# Antibody side chains at the surface of a bacterial VOC domain-containing protein

The surface this antibody Fv covers is a patch of β-strands and adjoining loops on a bacterial VOC domain-containing protein.

Target sequence: MKFTLVGMAVAAESPAASAAWFAEHFGFVVGVDLGWYVNTQHAEHPNLSLDFVQRDHASWPAVTRGRTVAGTLLAFLVADVDAEFARLSAAGLEVVLPPVTEPWGQRRFQLAGPDGLLVEVLQAVAPDPQWLAENGLGA

Starting antibody: VH: QVQLVQSGAEVKKPGASVKVSCKAFGYPFLIYEIHWVRQAPGQGLEWVGWIDTSDGATNYAQKFQGRVTMTRDTSISTAYMELSRLRSDDTAVYYCARSYRTRLGFYFLDYWGQGTMVTVSS VL: DIQMTQSPSSVSASVGDRVTIACRASQSISIWVNWYQQRPGKAPQLLIYAADRRQSGVPSRFSGSGSGTDFTLTINSLQPEDFATYYCQQGQSDPLTFGGGTKLEIK

Co-folded model of the target and the binder:
Amino acid sequence: MKFTLVGMAVAAESPAASAAWFAEHFGFVVGVDLGWYVNTQHAEHPNLSLDFVQRDHASWPAVTRGRTVAGTLLAFLVADVDAEFARLSAAGLEVVLPPVTEPWGQRRFQLAGPDGLLVEVLQAVAPDPQWLAENGLGA
Amino acid sequence: QVQLVQSGAEVKKPGASVKVSCKAFGYPFLIYEIHWVRQAPGQGLEWVGWIDTSDGATNYAQKFQGRVTMTRDTSISTAYMELSRLRSDDTAVYYCARSYRTRLGFYFLDYWGQGTMVTVSS
Amino acid sequence: DIQMTQSPSSVSASVGDRVTIACRASQSISIWVNWYQQRPGKAPQLLIYAADRRQSGVPSRFSGSGSGTDFTLTINSLQPEDFATYYCQQGQSDPLTFGGGTKLEIK
Repeated sequence: MKFTLVGMAVAAESPAASAAWFAEHFGFVVGVDLGWYVNTQHAEHPNLSLDFVQRDHASWPAVTRGRTVAGTLLAFLVADVDAEFARLSAAGLEVVLPPVTEPWGQRRFQLAGPDGLLVEVLQAVAPDPQWLAENGLGA
Repeated sequence: QVQLVQSGAEVKKPGASVKVSCKAFGYPFLIYEIHWVRQAPGQGLEWVGWIDTSDGATNYAQKFQGRVTMTRDTSISTAYMELSRLRSDDTAVYYCARSYRTRLGFYFLDYWGQGTMVTVSS
Repeated sequence: DIQMTQSPSSVSASVGDRVTIACRASQSISIWVNWYQQRPGKAPQLLIYAADRRQSGVPSRFSGSGSGTDFTLTINSLQPEDFATYYCQQGQSDPLTFGGGTKLEIK
């Protein structure tokens, strides 16, 4: 499969509010606003779109209509996770996992995003060799 | 404070070429296409083509194929349109305008440059 | 190519009047029509995108409607600054195409 854009549509109570949250805090740019649908892209990743669709809108299949976001995490790999934490926590965003260094090689934190969307910010770090050995990943 | 600023008016003879510049300010240059639209004196608007500023891909109206070249310099957020083998009916104001390309494949020209008058006369 | 047929080509009206401008596409373009205003000697400016969405800073007296092939721009309670030429444009596919324009003149 060849494609020129990859995008994710996220169920939202208010597409404009969700888009604004990502625009303000994560550097996304609002493109099209149809009310029930708002498109965003990121200046540094022009082939990625993050879209917000009103959760009751008829463009969703009936079985998915009216639901909040579940079982989904949007992750951002960054150069300095602690600097991003300082910035985002000072802006008042809701922290659901404070910064922690995981044995599998990530330093990460998580925020409550709009409508149940979990947002993670992480930095690659060296994994714990003992954890790797215990899990059959030997490095 | 989105702004597109174009180069100044040009007077050319038939058979010459012209290159018009369009410098972008106040927005992320790489996530918008730059479209070129011309308007002959007293006439309507005619689309010339677009350039994708991220990778340099272009699409030209059939009428201009083989005579128009669109380029950009991302280090200075500037797009260019060059029109060759000019003739008197190329006399027009040439506008650049930006379009945000969505997953929906829809184009709208939300900010326009001030226009560049190109006059082709003997 | 998708042809955009715009009517009327000109209209005379007074300040405070209501004006409706029609645009017809040669094939269905869903809601993918845009409307532009061009004041004399100036570049076009986007008024309405996606049939009915007002661009930021556009007064509420401007409204758009339609889908498929038939679209309208309505200007309620004309102001002196609204005397200009108006263009519709289909944004669905290359080549982008414009209507022939509607010149709105003071009566």

All structures here are computer models, and every effect on binding is predicted from them rather than measured. Each mutant is built on and compared with the baseline, the best design so far. Numbering is sequential along each chain.

## 1. Heavy-chain Tyr100Arg and light-chain Arg54Leu

Against the target, heavy-chain Tyr100Arg with light-chain Arg54Leu makes for a better predicted binder. Arginine keeps tyrosine's hydrogen bonds to target Asn39, Gln41 and the Val29 backbone, but loses its packing and its bond to the Gln41 backbone. Light-chain position 54 has no lasting contact either way, so the gain is unexplained. Both swaps enter the baseline.

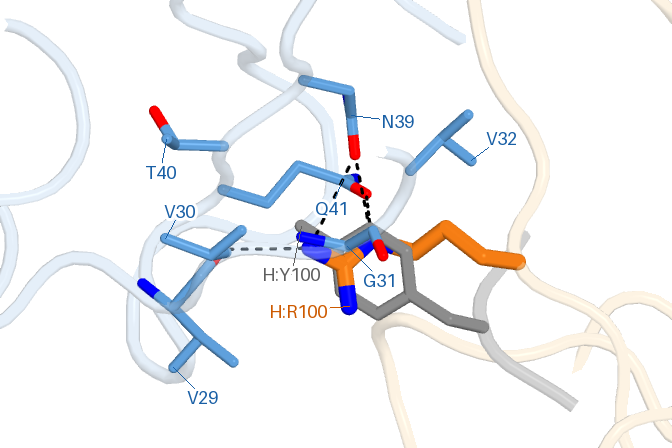
Heavy-chain Tyr100Arg, old side chain gray and new orange, with target Val29, Asn39 and Gln41 in blue. Here and below, any dashes link polar atoms that lie close in one sampled model; the discussion ignores those that don't recur across predictions.

## 2. Heavy-chain Arg101Tyr and Arg103Lys

I'd call heavy-chain Arg101Tyr with Arg103Lys a predicted loser for binding the target. Lysine preserves the salt bridge to target Asp51, whereas tyrosine gives up a hydrogen bond to the target's Thr4 backbone and only grazes Gln41. That lost bond may contribute, and the baseline stands.

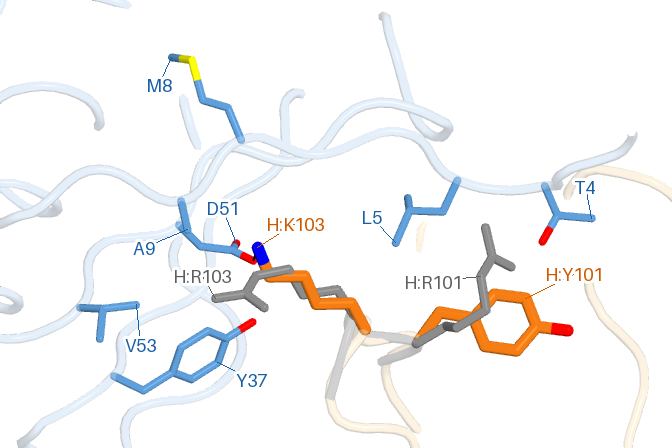
Heavy-chain Arg101Tyr and Arg103Lys near target Thr4, Leu5 and Asp51.

## 3. Heavy-chain Arg101Ile and light-chain Trp32Met

With heavy-chain Arg101Ile and light-chain Trp32Met, the modelled association seems to deteriorate. In the baseline, the arginine bonds to the target's Thr4 backbone and the tryptophan rests against target Leu34. The mutant cannot be placed reliably, so its contacts are unknown, and it is set aside.

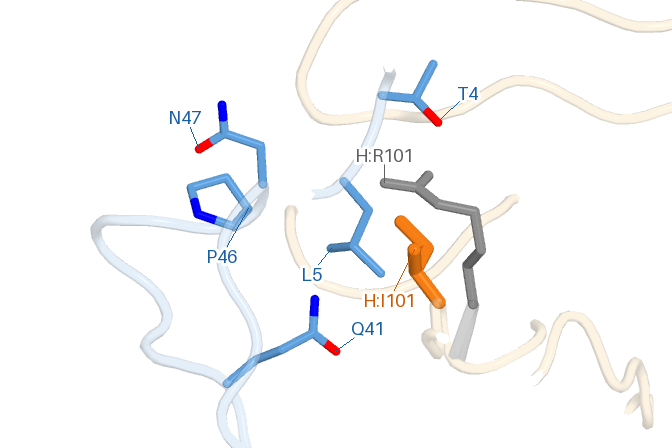
Heavy-chain Arg101Ile near target Thr4, Gln41 and Pro46.

## 4. Heavy-chain Arg100Lys and Arg103His

Heavy-chain Arg100Lys with Arg103His leaves predicted affinity diminished versus the baseline. Lysine retains arginine's hydrogen-bond partners, while histidine replaces the salt bridge to target Asp51 with a hydrogen bond and packing. A mostly neutral imidazole may sacrifice charge attraction without enough in return. Neither swap is kept.

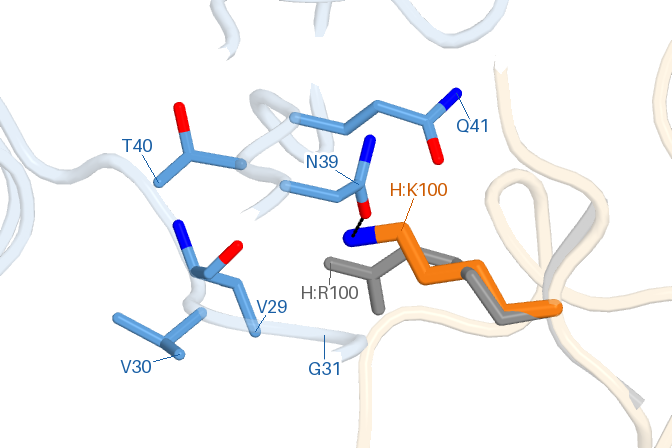
Heavy-chain Arg100Lys near target Val29, Asn39 and Gln41.

## 5. Heavy-chain Ile31Asn and Arg103Trp

Against the target, heavy-chain Ile31Asn with Arg103Trp makes for a worse predicted binder. The swaps remove a nonpolar partner for target Val29, Gln41 and Pro46, and the charge paired with target Asp51. No dependable model of the new complex emerges, leaving the cause uncertain. Both are dropped.

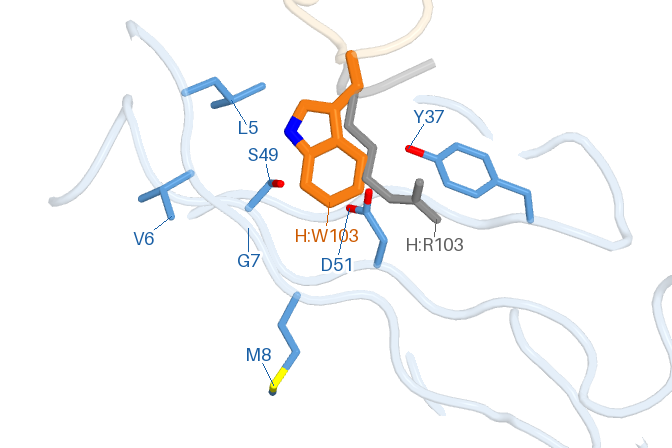
Heavy-chain Arg103Trp near target Leu5, Gly7 and Asp51.

## 6. Heavy-chain Ser54Asn and Arg103Phe

I'd call heavy-chain Ser54Asn with Arg103Phe a predicted winner for binding the target. In CDR-H2, asparagine keeps serine's contact with target Pro46 and adds a hydrogen bond to Asn47. In CDR-H3, phenylalanine trades the salt bridge for packing across target Leu5, Val6, Gly7 and Ser49, where glycine plausibly leaves room for a flat ring. Either swap could help, and both carry forward.

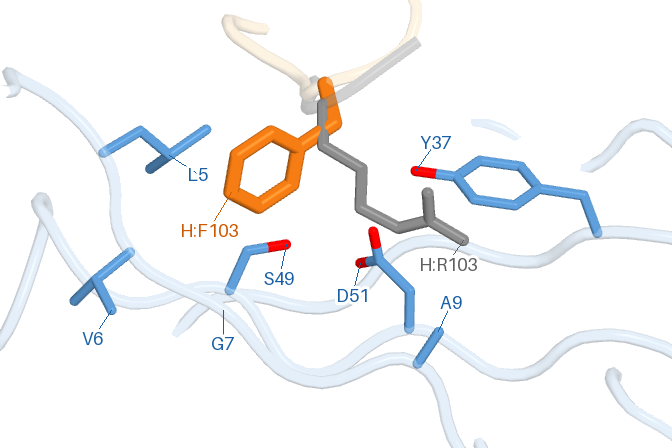
Heavy-chain Arg103Phe near target Leu5, Val6, Gly7 and Ser49.

## 7. Heavy-chain Phe106Glu and light-chain Arg53Tyr

With heavy-chain Phe106Glu and light-chain Arg53Tyr, the computed association seems to deteriorate. Tyrosine still touches target Leu34 and bonds to its backbone, but arginine's salt bridge and backbone bond to target Asp33 disappear. Glutamate, replacing a ring without stable contacts, merely brushes target Val32. Poorer charge complementarity is a likely cause, and the baseline stays.

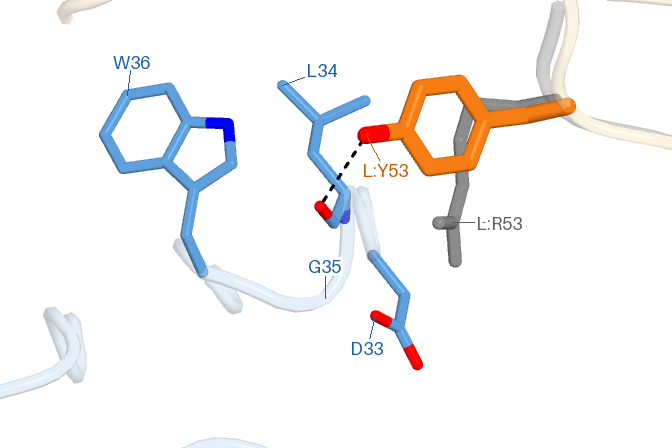
Light-chain Arg53Tyr near target Asp33 and Leu34.

## 8. Heavy-chain Pro28Ala and Phe103Arg

After heavy-chain Pro28Ala and Phe103Arg, predicted affinity falls below the baseline. Alanine touches target Ala43 as proline does. Arginine recovers the salt bridge to target Asp51 but abandons the ring's strand contacts, suggesting that packing is worth more here than the ion pair. Neither swap is retained.

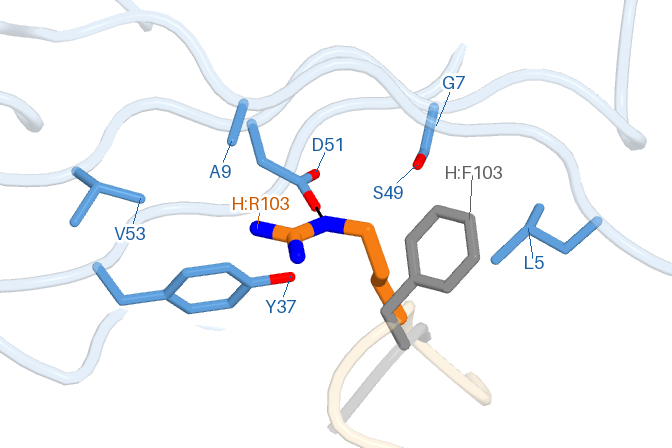
Heavy-chain Phe103Arg near target Leu5, Gly7 and Asp51.

## 9. Heavy-chain Ile31Leu

Against the target, heavy-chain Ile31Leu makes for a better predicted binder. This CDR-H1 residue keeps target Val29, Gln41 and Pro46 and now reaches Ala43, while heavy-chain Pro28 gains contact with target Val29. Moving the side chain's branch outward probably improves the fit without adding bulk. Leucine joins the baseline.

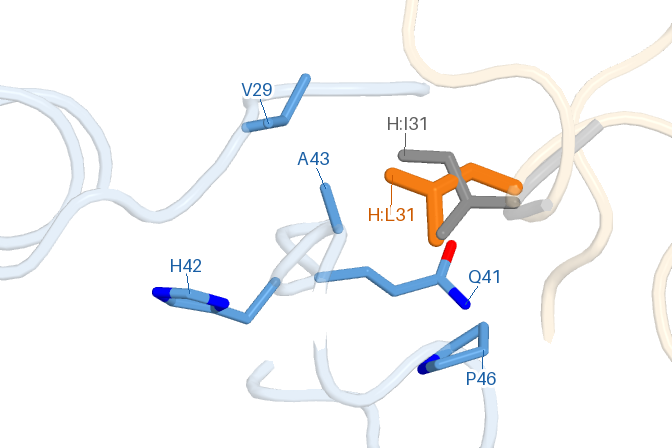
Heavy-chain Ile31Leu near target Val29, Ala43 and Pro46.

## 10. Heavy-chain Leu104Arg and light-chain Tyr49Val

I'd call heavy-chain Leu104Arg with light-chain Tyr49Val a loser for predicted binding. Arginine keeps leucine's contact with target Tyr37 but exchanges Val32 for Trp36. Valine, in the framework, loses tyrosine's bond to the target's Asp33 backbone and scarcely reaches Leu34. Poorer coverage of this region may be responsible, and both swaps are discarded.

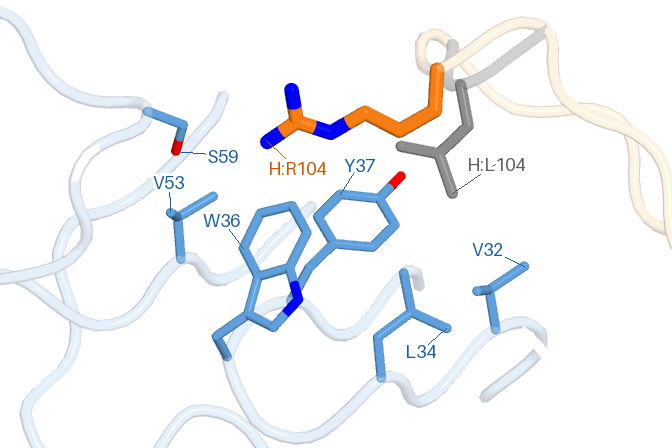
Heavy-chain Leu104Arg near target Val32, Trp36 and Tyr37.

## 11. Heavy-chain Glu33Tyr and Phe108Ile

With heavy-chain Glu33Tyr and Phe108Ile, the modelled association seems to improve. Position 33 has no persistent target contact in either form, and isoleucine meets target Val32 as phenylalanine does. The contacts neither explain the gain nor assign it to one swap. Both pass into the baseline.

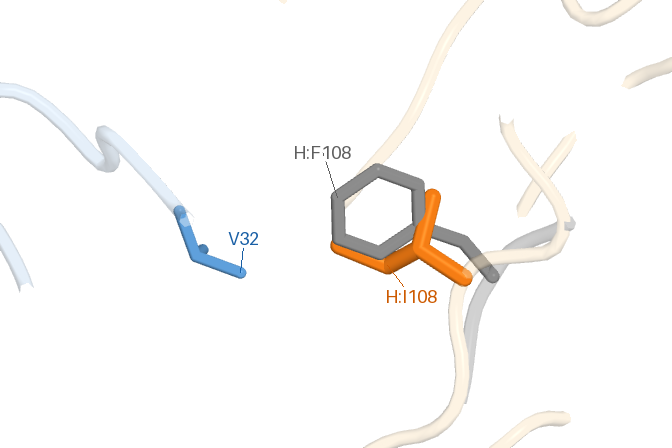
Heavy-chain Phe108Ile near target Val32.

## 12. Light-chain Tyr49Phe

Light-chain Tyr49Phe leaves predicted affinity about level with the baseline. Removing the hydroxyl costs the hydrogen bond to the target's Asp33 backbone, but the ring still lies against target Leu34. That bond therefore appears dispensable. Without a clear gain, tyrosine stays.

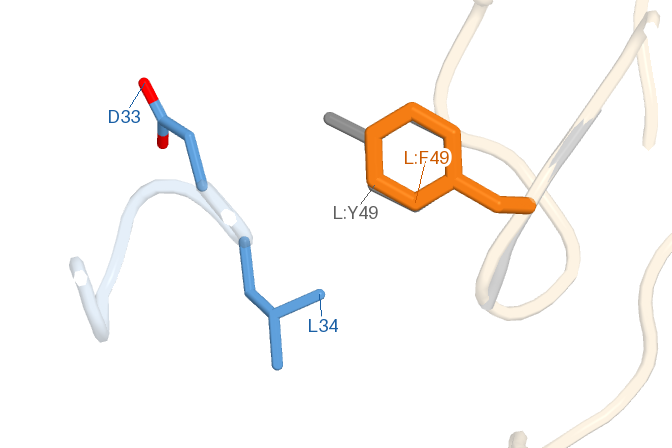
Light-chain Tyr49Phe near target Asp33 and Leu34.

## 13. Heavy-chain Leu31Tyr and Asn54Ser

Against the target, heavy-chain Leu31Tyr with Asn54Ser makes for a far worse predicted binder. Tyrosine adds hydrogen bonds to the target backbone from Gln41 to Ala43, yet serine loses the bond to target Asn47, and heavy-chain Pro28 leaves target Val29. The larger ring may displace CDR-H1 at a cost its new bonds cannot repay. The baseline stands.

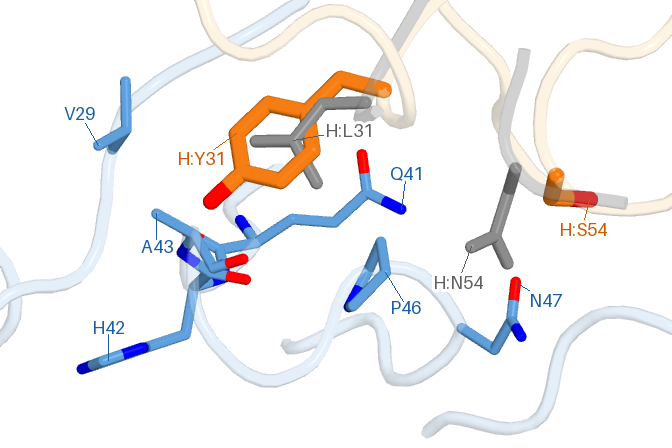
Heavy-chain Leu31Tyr and Asn54Ser near target Gln41, Ala43 and Asn47.

## 14. Heavy-chain Ile108Trp

I'd call heavy-chain Ile108Trp a predicted loser for binding, by a wide margin. Both side chains touch target Val32, so the contacts alone give no reason. Crowding by the bulky indole is plausible, and fits the earlier gain when isoleucine replaces phenylalanine alongside another swap. Isoleucine remains.

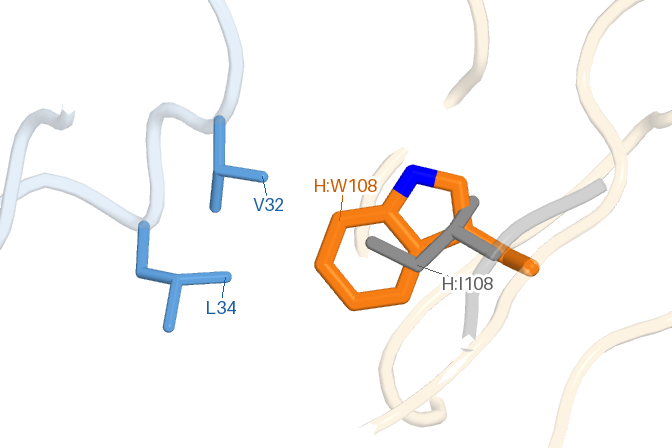
Heavy-chain Ile108Trp near target Val32 and Leu34.

## 15. Heavy-chain Arg100Val and Phe103Tyr

With heavy-chain Arg100Val and Phe103Tyr, the computed association seems to deteriorate sharply. Short, nonpolar valine retains only target Gly31, forfeiting the hydrogen bonds to Val29, Asn39 and Gln41. Tyrosine bonds to target Asp51 but loses Val6 and Ser49. Both losses may matter, and neither swap is kept.

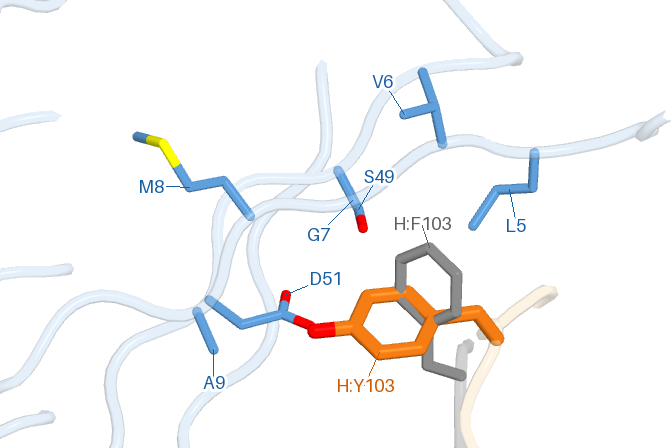
Heavy-chain Phe103Tyr near target Leu5, Gly7 and Asp51.

## 16. Heavy-chain Arg100Trp and Phe103Trp

Heavy-chain Arg100Trp with Phe103Trp leaves predicted affinity greatly diminished versus the baseline. The indole at 100 spreads across the strands but keeps only the hydrogen bond to target Asn39. The one at 103, like tyrosine, bonds to target Asp51 and loses Val6 and Ser49. Broader contact apparently cannot replace specific fit, and both swaps are rejected.

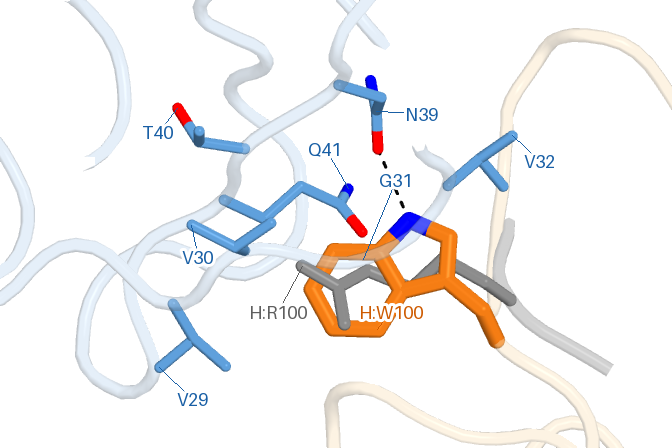
Heavy-chain Arg100Trp near target Val29, Asn39 and Gln41.

## The resulting design and the target's preferences

The best design is mutant 11, predicted to bind far better than the starting antibody. It carries heavy-chain Ile31Leu, Glu33Tyr, Ser54Asn, Tyr100Arg, Arg103Phe and Phe108Ile, with light-chain Arg54Leu.

Final antibody: VH: QVQLVQSGAEVKKPGASVKVSCKAFGYPFLLYYIHWVRQAPGQGLEWVGWIDTNDGATNYAQKFQGRVTMTRDTSISTAYMELSRLRSDDTAVYYCARSRRTFLGFYILDYWGQGTMVTVSS VL: DIQMTQSPSSVSASVGDRVTIACRASQSISIWVNWYQQRPGKAPQLLIYAADRLQSGVPSRFSGSGSGTDFTLTINSLQPEDFATYYCQQGQSDPLTFGGGTKLEIK

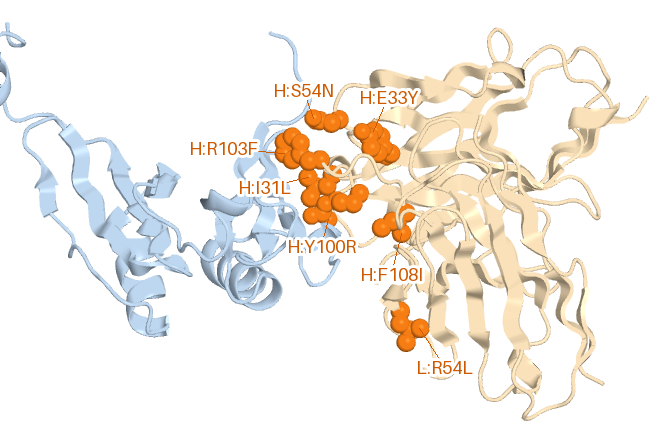
The final complex, target pale blue and antibody pale orange, with side chains that differ from the start as orange spheres.

The predictions favor an interface centered on CDR-H3. Heavy-chain Arg100 supplies a long hydrogen-bond donor for target Asn39, Gln41 and the Val29 backbone, and heavy-chain Phe103 lays a plain aromatic ring over target Leu5 to Gly7 and Ser49. Aliphatic heavy-chain Leu104 and Ile108 cover target Val32.

Around this center, they favor heavy-chain Leu31 against target Val29, Ala43 and Pro46, the amide of heavy-chain Asn54 beside target Asn47, and the positive charge of light-chain Arg53 at target Asp33. Light-chain position 49 accepts tyrosine or phenylalanine against target Leu34.

The clearest thing to avoid is tryptophan at heavy-chain 108. The predictions also disfavor heavy-chain tyrosine at 31, valine or tryptophan at 100, replacement of Arg101, and rings larger than phenylalanine at 103. These latter cautions, like most of the preferences, rest on paired swaps and are less certain for any single position.